# Editing a minibinder against a bacterial arylsulfate sulfotransferase-like protein

The target was a putative arylsulfate sulfotransferase-like protein from bacteria, possibly a single domain of it. The binder was an 89-residue minibinder.

Target sequence: MRKHSVKIAGHQTSITLEDEFWAALQSIARTRAQTINDLVTEIDEGRGDHNLSSALRVFVLKTIQGNAQ

Starting binder: WITDEFYDIINKIDNKKDEIEERYENGEELSEEEYAALMEKLYDQAFIEYAALLSEIGENHTVYVFLKAQVVSAAESKEAARARRLAAQ

Structure prediction before any mutation:
């Protein structure tokens, strides 16, 4: 599990994810023609009360389960 | 199903982690040792729950690699919290 620095709304933020989840986020961003920063920003805006790393993990799993999620 | 249970564990562990972090950062004075002990217990719970779920699926399951990563990271985080607790004694 490693820290990854991302820029959210002009602020550097550190997220900690397992390599498998990070790789999946990169792949999803590429499929959507987005940068990793853009994708993480979208997820951060929609996460509500969840911590960002957990929101990212759940997002990856929902995407893998199916796009209807 | 397995993916629904996986989501439930993620959310449960995250909620407990946020509670401990709030106590440490913003409200209650937790000592370094108390914080580390709570985190150690949390990651031990996470390891147990994720490992149990992992035992229910095969290597070909779509979430296998992610669930295994959670088992490994929970074990690593538990050991880090244990080391932090012992150092704070």

The target's site was mostly helical, with nonpolar F21, A24, V58, V60, L61 and I64 alongside polar residues such as E18, E20, H50, S54 and Q65. The binder met it with helices 1 and 3. All structures and outcomes here were computed, and none was checked by experiment.

Each candidate edited the current lead, initially the starting binder.

## 1. Y7I and N11Y

In helix 1, binder Y7 lay against target L61 and K62 and hydrogen-bonded to Q65 and the K62 backbone. Binder N11 touched target H50.

With both edits adopted, the target was predicted to be held more tightly, and this became the current lead. Both new side chains reached target V58, so added nonpolar contact may have outweighed the lost hydrogen bonds.

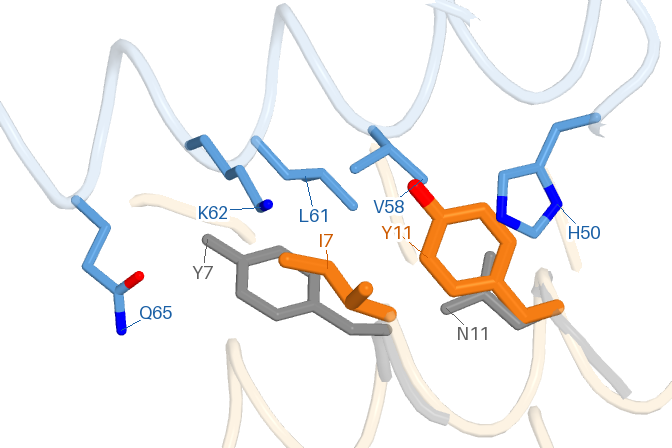
Y7I and N11Y, with old side chains gray, new ones orange, and target H50, V58, L61, K62 and Q65 blue. These views use one predicted model apiece and draw its polar contacts as dashes; some don't hold up in repeat predictions, and the text doesn't count them.

## 2. Y11Q and A69R

Binder Y11 touched target H50 and V58, while binder A69, in helix 3, met target E18 and E20.

Predicted recognition deteriorated, and the edits were dropped. Binder R69 formed a salt bridge with target E20, but binder positions 10 and 11 both lost target V58, perhaps the greater cost.

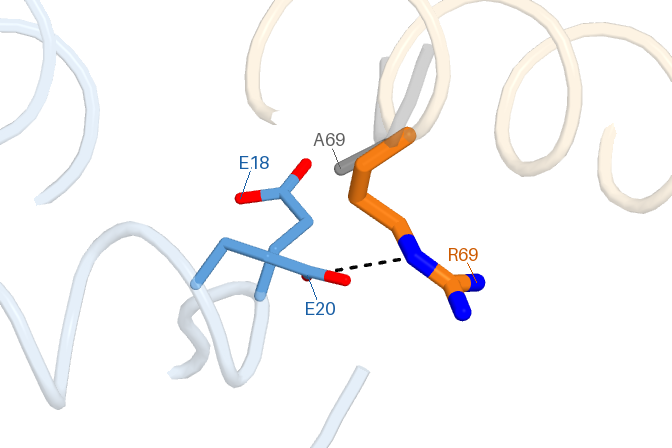
A69R beside target E18 and E20.

## 3. D18A and F66L

Binder D18, in helix 1, grazed target N51. Binder F66, in helix 3, contacted target E20, F21, A24, V60, L61 and I64.

In the model, this candidate matched the current lead, which stayed. Binder A18 had no stable contact, and L66 kept only target E20 and F21. The contacts did not explain why so much loss was tolerated.

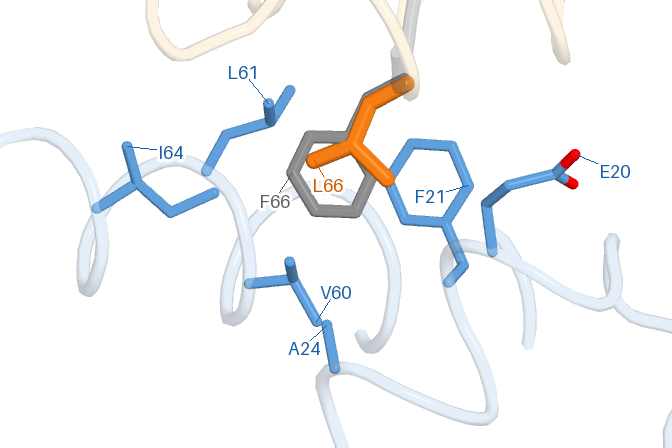
F66L among target E20, F21, A24, V60, L61 and I64.

## 4. A69K and E76F

In helix 3, binder A69 rested against target E18 and E20, and binder E76 brushed target M1.

The target was expected to be held more weakly, so neither edit was kept. Binder K69 paired with target E20, but binder F76 found no steady partner and S73 lost its packing against target E18. Position 69 may have had little room for a long side chain.

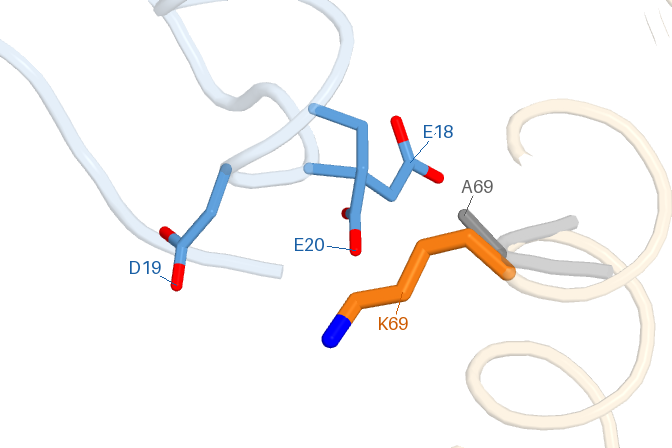
A69K near target E18, D19 and E20.

## 5. T62P and V72R

Binder T62, in a loop, skimmed target I64. Binder V72, in helix 3, had no lasting target contact.

Modelled recognition improved, and both edits were carried forward. Binder R72 made a salt bridge with target E20, while binder P62 lightly touched target I64 and A68. Charge pairing or a stiffer loop could have helped.

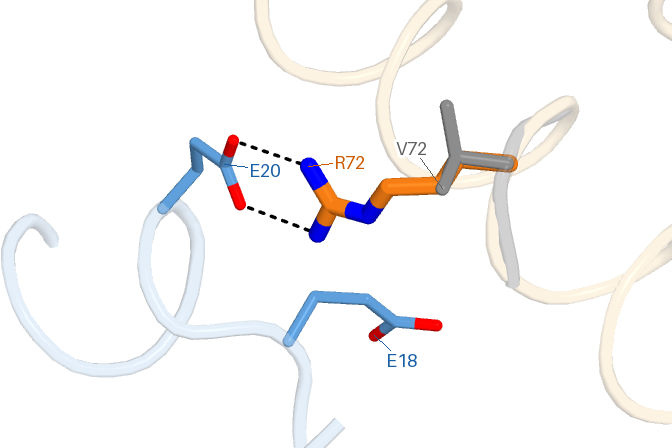
V72R with target E18 and E20.

## 6. F6W and Y11M

In helix 1, binder F6 leaned on target L61, and binder Y11 on target H50 and V58.

With these edits, the binder underperformed the current lead in the prediction and was set aside. Binder W6 reached target F21, but binder M11 lost target V58, and binder T3, I7 and V63 all lost target L61. The bulky indole may have displaced its neighbors.

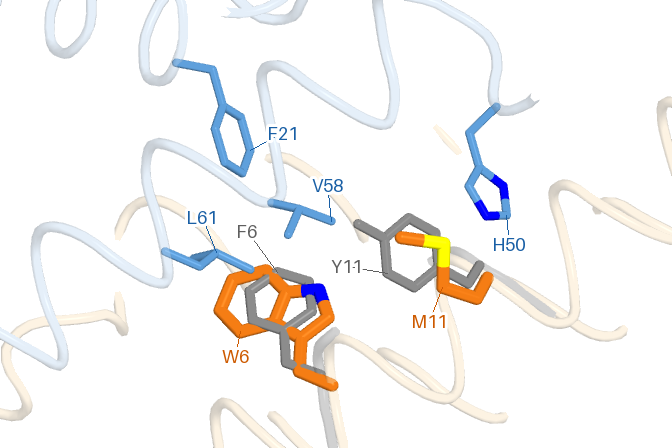
F6W and Y11M with target F21, H50, V58 and L61.

## 7. Q70Y and R72N

In helix 3, binder Q70 touched target F21, and binder R72 paired with target E20.

The predicted hold on the target was far weaker, and the candidate was discarded. Binder Y70 added target E18 and a hydrogen bond to R57, but the salt bridge vanished and binder I10 lost target V58. The large ring possibly shifted the binder, though the two edits' effects could not be separated.

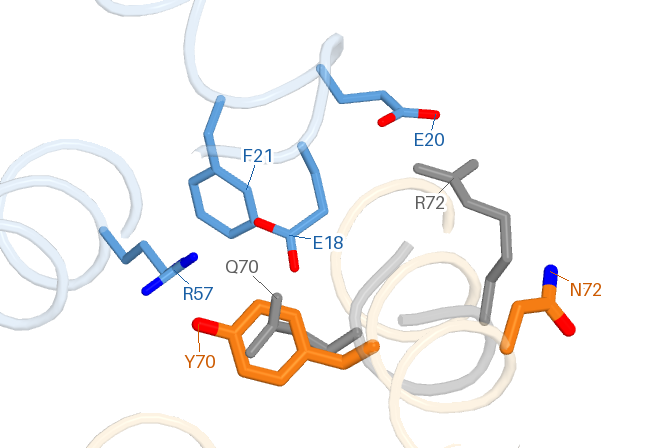
Q70Y and R72N with target E18, E20, F21 and R57.

## 8. D18A and F66I

Binder D18 just reached target N51, and binder F66 covered the nonpolar patch around target F21.

Computed recognition deteriorated, so the current lead stayed. Binder I66 retained only target F21, and binder V63 lost target L61. Candidate 3 shared D18A, which pointed to isoleucine: branching next to the backbone probably fitted less well than leucine's shape.

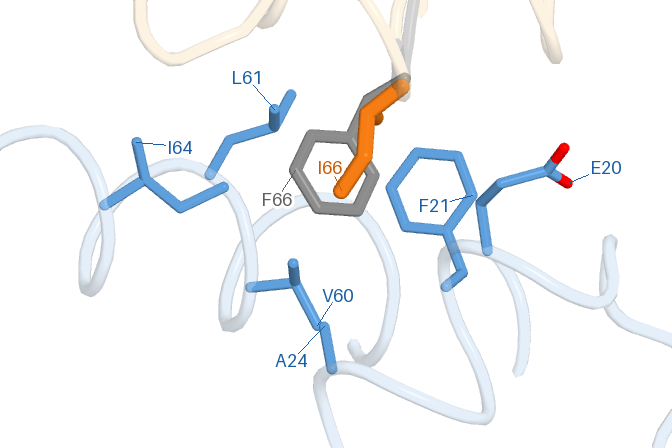
F66I among target E20, F21, A24, V60, L61 and I64.

## 9. F6I and F66Y

Both binder phenylalanines touched target L61, with F66 also spanning target E20, F21, A24, V60 and I64.

This candidate was predicted to outperform the current lead and replaced it. Binder I6 kept target L61, while binder Y66 kept every partner except that one. A smaller residue at position 6 may have eased packing, but the contacts offered no clear explanation.

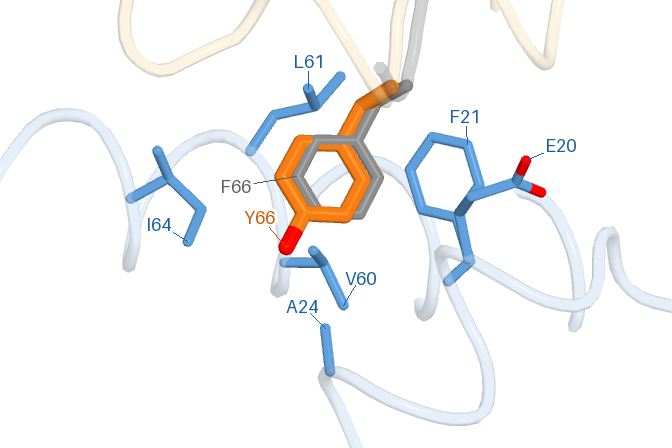
F66Y with target E20, F21, A24, V60, L61 and I64.

## 10. T3Y and I7Q

In helix 1, binder T3 met target L61 and Q65, and binder I7 met target V58 and K62.

The target was expected to be held far more weakly, and both edits were dropped. Binder Y3 added target I64, and binder Q7 hydrogen-bonded to target K62. However, binder Y66 lost target E20 and A24, suggesting that bulk or polarity in helix 1 had unsettled helix 3.

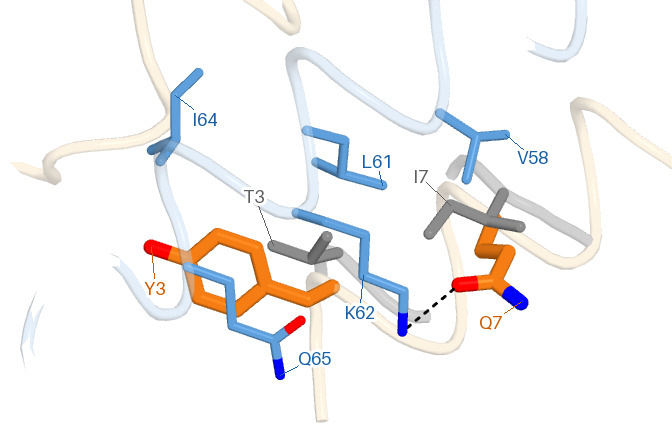
T3Y and I7Q with target V58, L61, K62, I64 and Q65.

## 11. W1S and Y66F

At the binder's N-terminus, W1 grazed target Q65. Binder Y66 sat against target E20, F21, A24, V60 and I64.

Predicted recognition improved, making this the current lead. Binder S1 hydrogen-bonded to target Q65, and binder F66 regained target L61. Either the polar pairing or the fuller nonpolar packing could have been responsible.

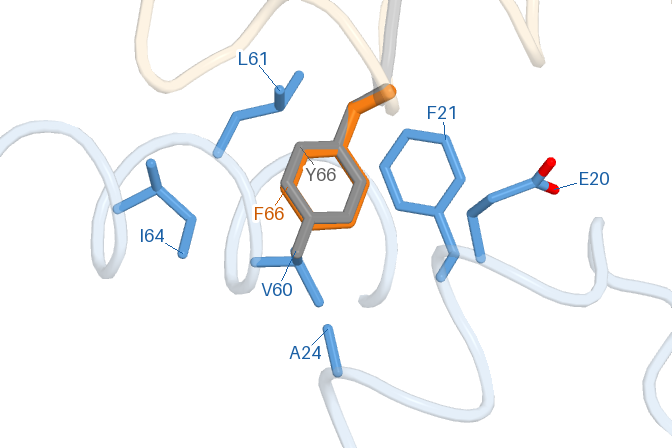
Y66F with target E20, F21, A24, V60, L61 and I64.

## 12. Y35M and F66L

Binder Y35, in helix 2, had no stable target partner, while binder F66 occupied the nonpolar patch.

The modelled binder matched the current lead and was not adopted. Binder M35 also lacked a partner, and L66 kept target E20, F21, L61 and I64 while losing A24 and V60. Leucine apparently covered enough of the patch.

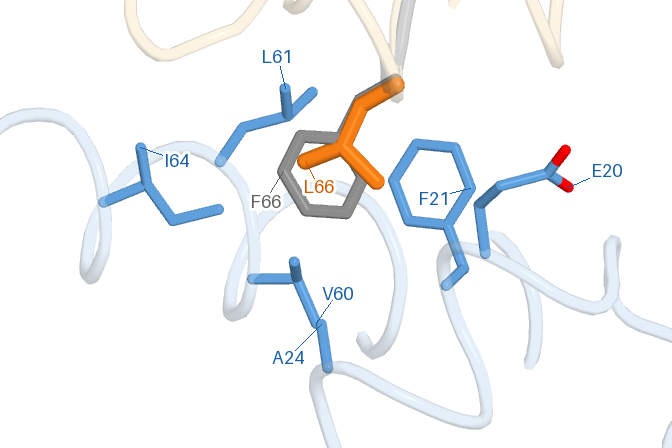
F66L against target E20, F21, A24, V60, L61 and I64.

## 13. V63F and A69Y

In helix 3, binder V63 touched target L61, and binder A69 touched target E18 and E20.

The computed hold was far weaker, so the current lead stayed. Binder F63 added target I64 and Q65, but binder Y69 lost target E18, and binder S1 lost its hydrogen bond. Rings in place of small side chains probably crowded the interface.

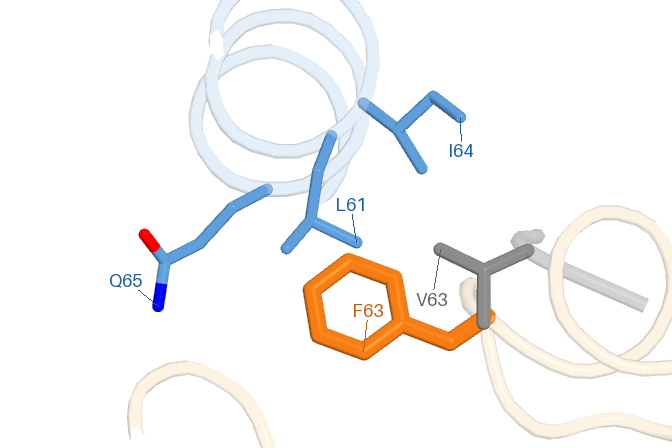
V63F beside target L61, I64 and Q65.

## 14. F66L and R72V

Binder F66 spanned the nonpolar patch, and binder R72 formed the salt bridge to target E20.

Recognition was predicted to continue about unaltered, and neither edit was kept. Binder L66 had the same partners as in candidate 12, while V72 had none. The bridge therefore seemed dispensable, casting more suspicion on Q70Y in candidate 7.

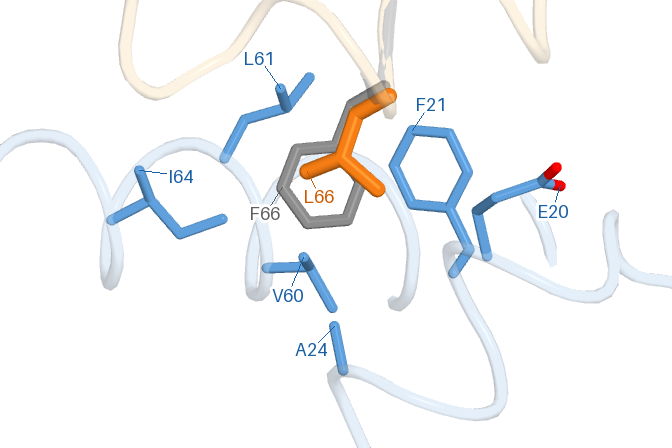
F66L facing target E20, F21, A24, V60, L61 and I64.

## 15. Y11L and I57V

Binder Y11 lay on target H50 and V58. Binder I57, in a loop, made no persistent target contact.

In the prediction, this candidate ran level with the current lead, which was retained. Binder L11 kept both partners and V57 gained none, suggesting that position 11 did not require a ring.

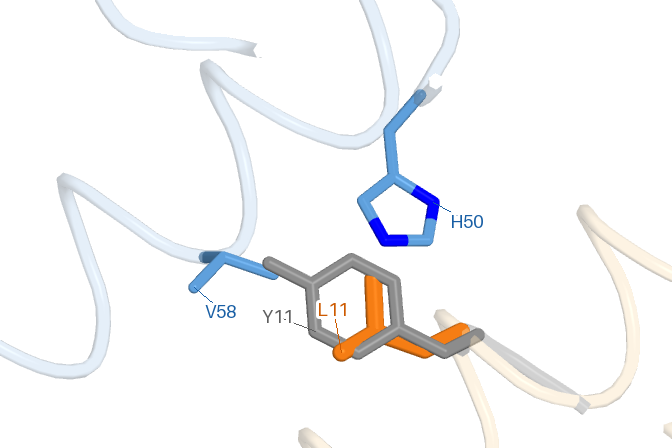
Y11L with target H50 and V58.

## 16. F66L and Q70M

Binder F66 and Q70 both touched target F21, with F66 also covering the surrounding patch.

The target was expected to be held about equally tightly, and the edits were not carried forward. Binder L66 again lost target A24 and V60, while binder M70 kept target F21. Flexible methionine plausibly filled much the same space as glutamine.

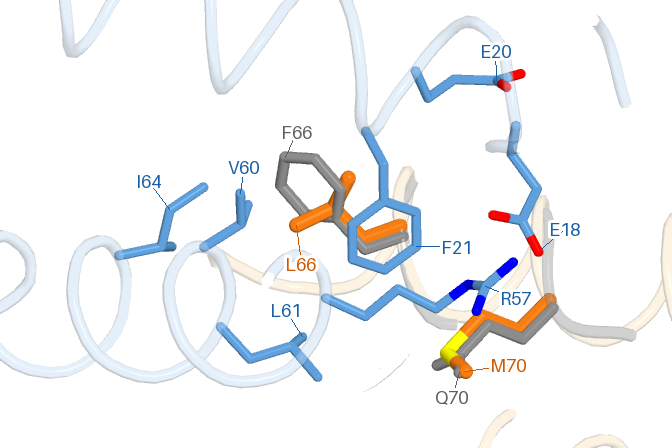
F66L and Q70M with target E18, E20, F21, R57, V60, L61 and I64.

## 17. Y11E and Q70L

Binder Y11 contacted target H50 and V58, and binder Q70 contacted target F21.

Modelled recognition was essentially unchanged, so the current lead stayed. Binder L70 kept target F21, while binder E11 kept only target H50. Losing target V58 from position 11 thus seemed insufficient to explain candidates 2 and 6.

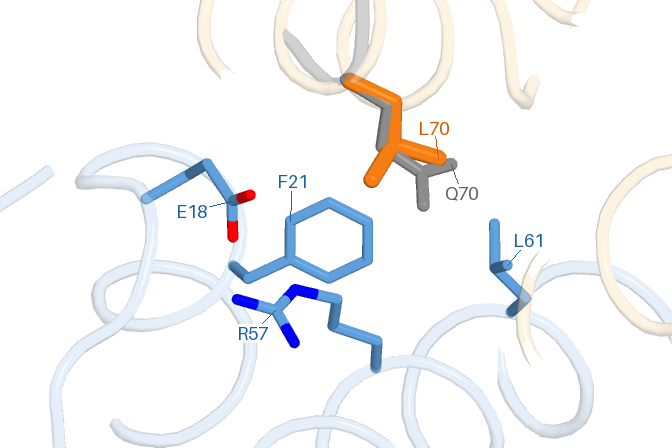
Q70L near target E18, F21, R57 and L61.

## 18. D4P and D18E

In helix 1, binder D4 and D18 only brushed target Q65 and N51, respectively.

With these edits, the binder was predicted to match the current lead and did not replace it. Neither new residue held a steady contact, consistent with both positions being peripheral.

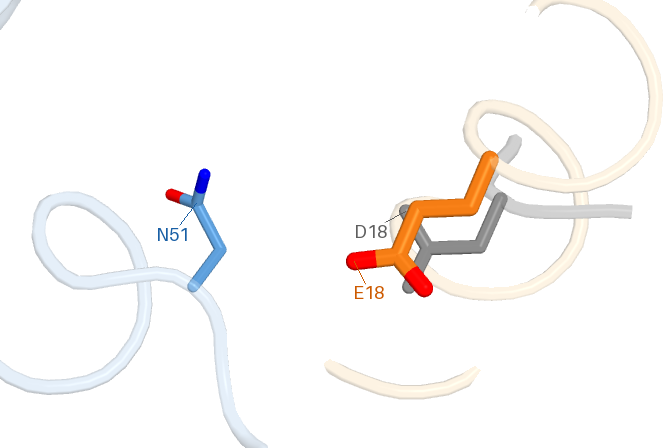
D18E near target N51.

## The best design and what the predictions favored

Candidate 11 was the best overall and was predicted to be far better than the start. It carried W1S, F6I, Y7I, N11Y, T62P and V72R.

Final binder: SITDEIIDIIYKIDNKKDEIEERYENGEELSEEEYAALMEKLYDQAFIEYAALLSEIGENHPVYVFLKAQVRSAAESKEAARARRLAAQ

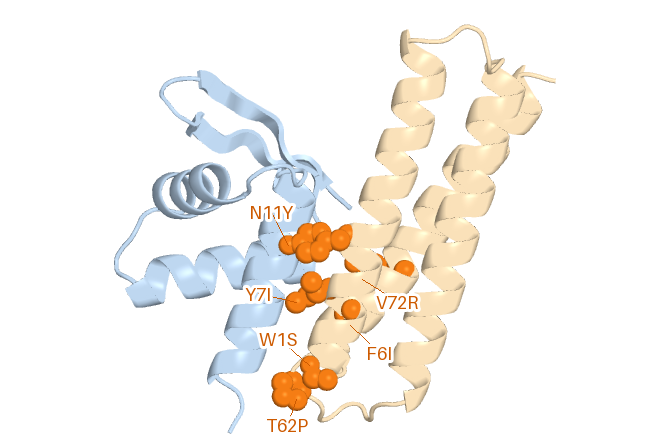
The final complex, with the target pale blue, the binder pale orange, and side chains that differ from the start as orange spheres.

The predictions favored a nonpolar center built on binder F66, which spanned target E20, F21, A24, V60, L61 and I64. Leucine was tolerated there and tyrosine appeared in an improved pair, but isoleucine fared worse. In helix 1, medium-sized aliphatic residues at positions 6, 7 and 10 covered target L61 and V58, while position 11 accepted varied side chains beside target H50.

Around this center, the favored binder kept T3, V63 and A69 small, with proline at 62 and glutamine, methionine or leucine at 70. Binder S1, D14 and S73 supplied hydrogen bonds to target Q65, S54 and E18, respectively. The salt bridge from binder R72 to target E20 appeared optional.

The predictions argued against larger aromatics at binder positions 3, 6, 63, 69 and 70, glutamine at 7, and long basic residues at 69. Each came with a second edit, so individual blame remained uncertain, but all those candidates gained local contacts while losing others elsewhere.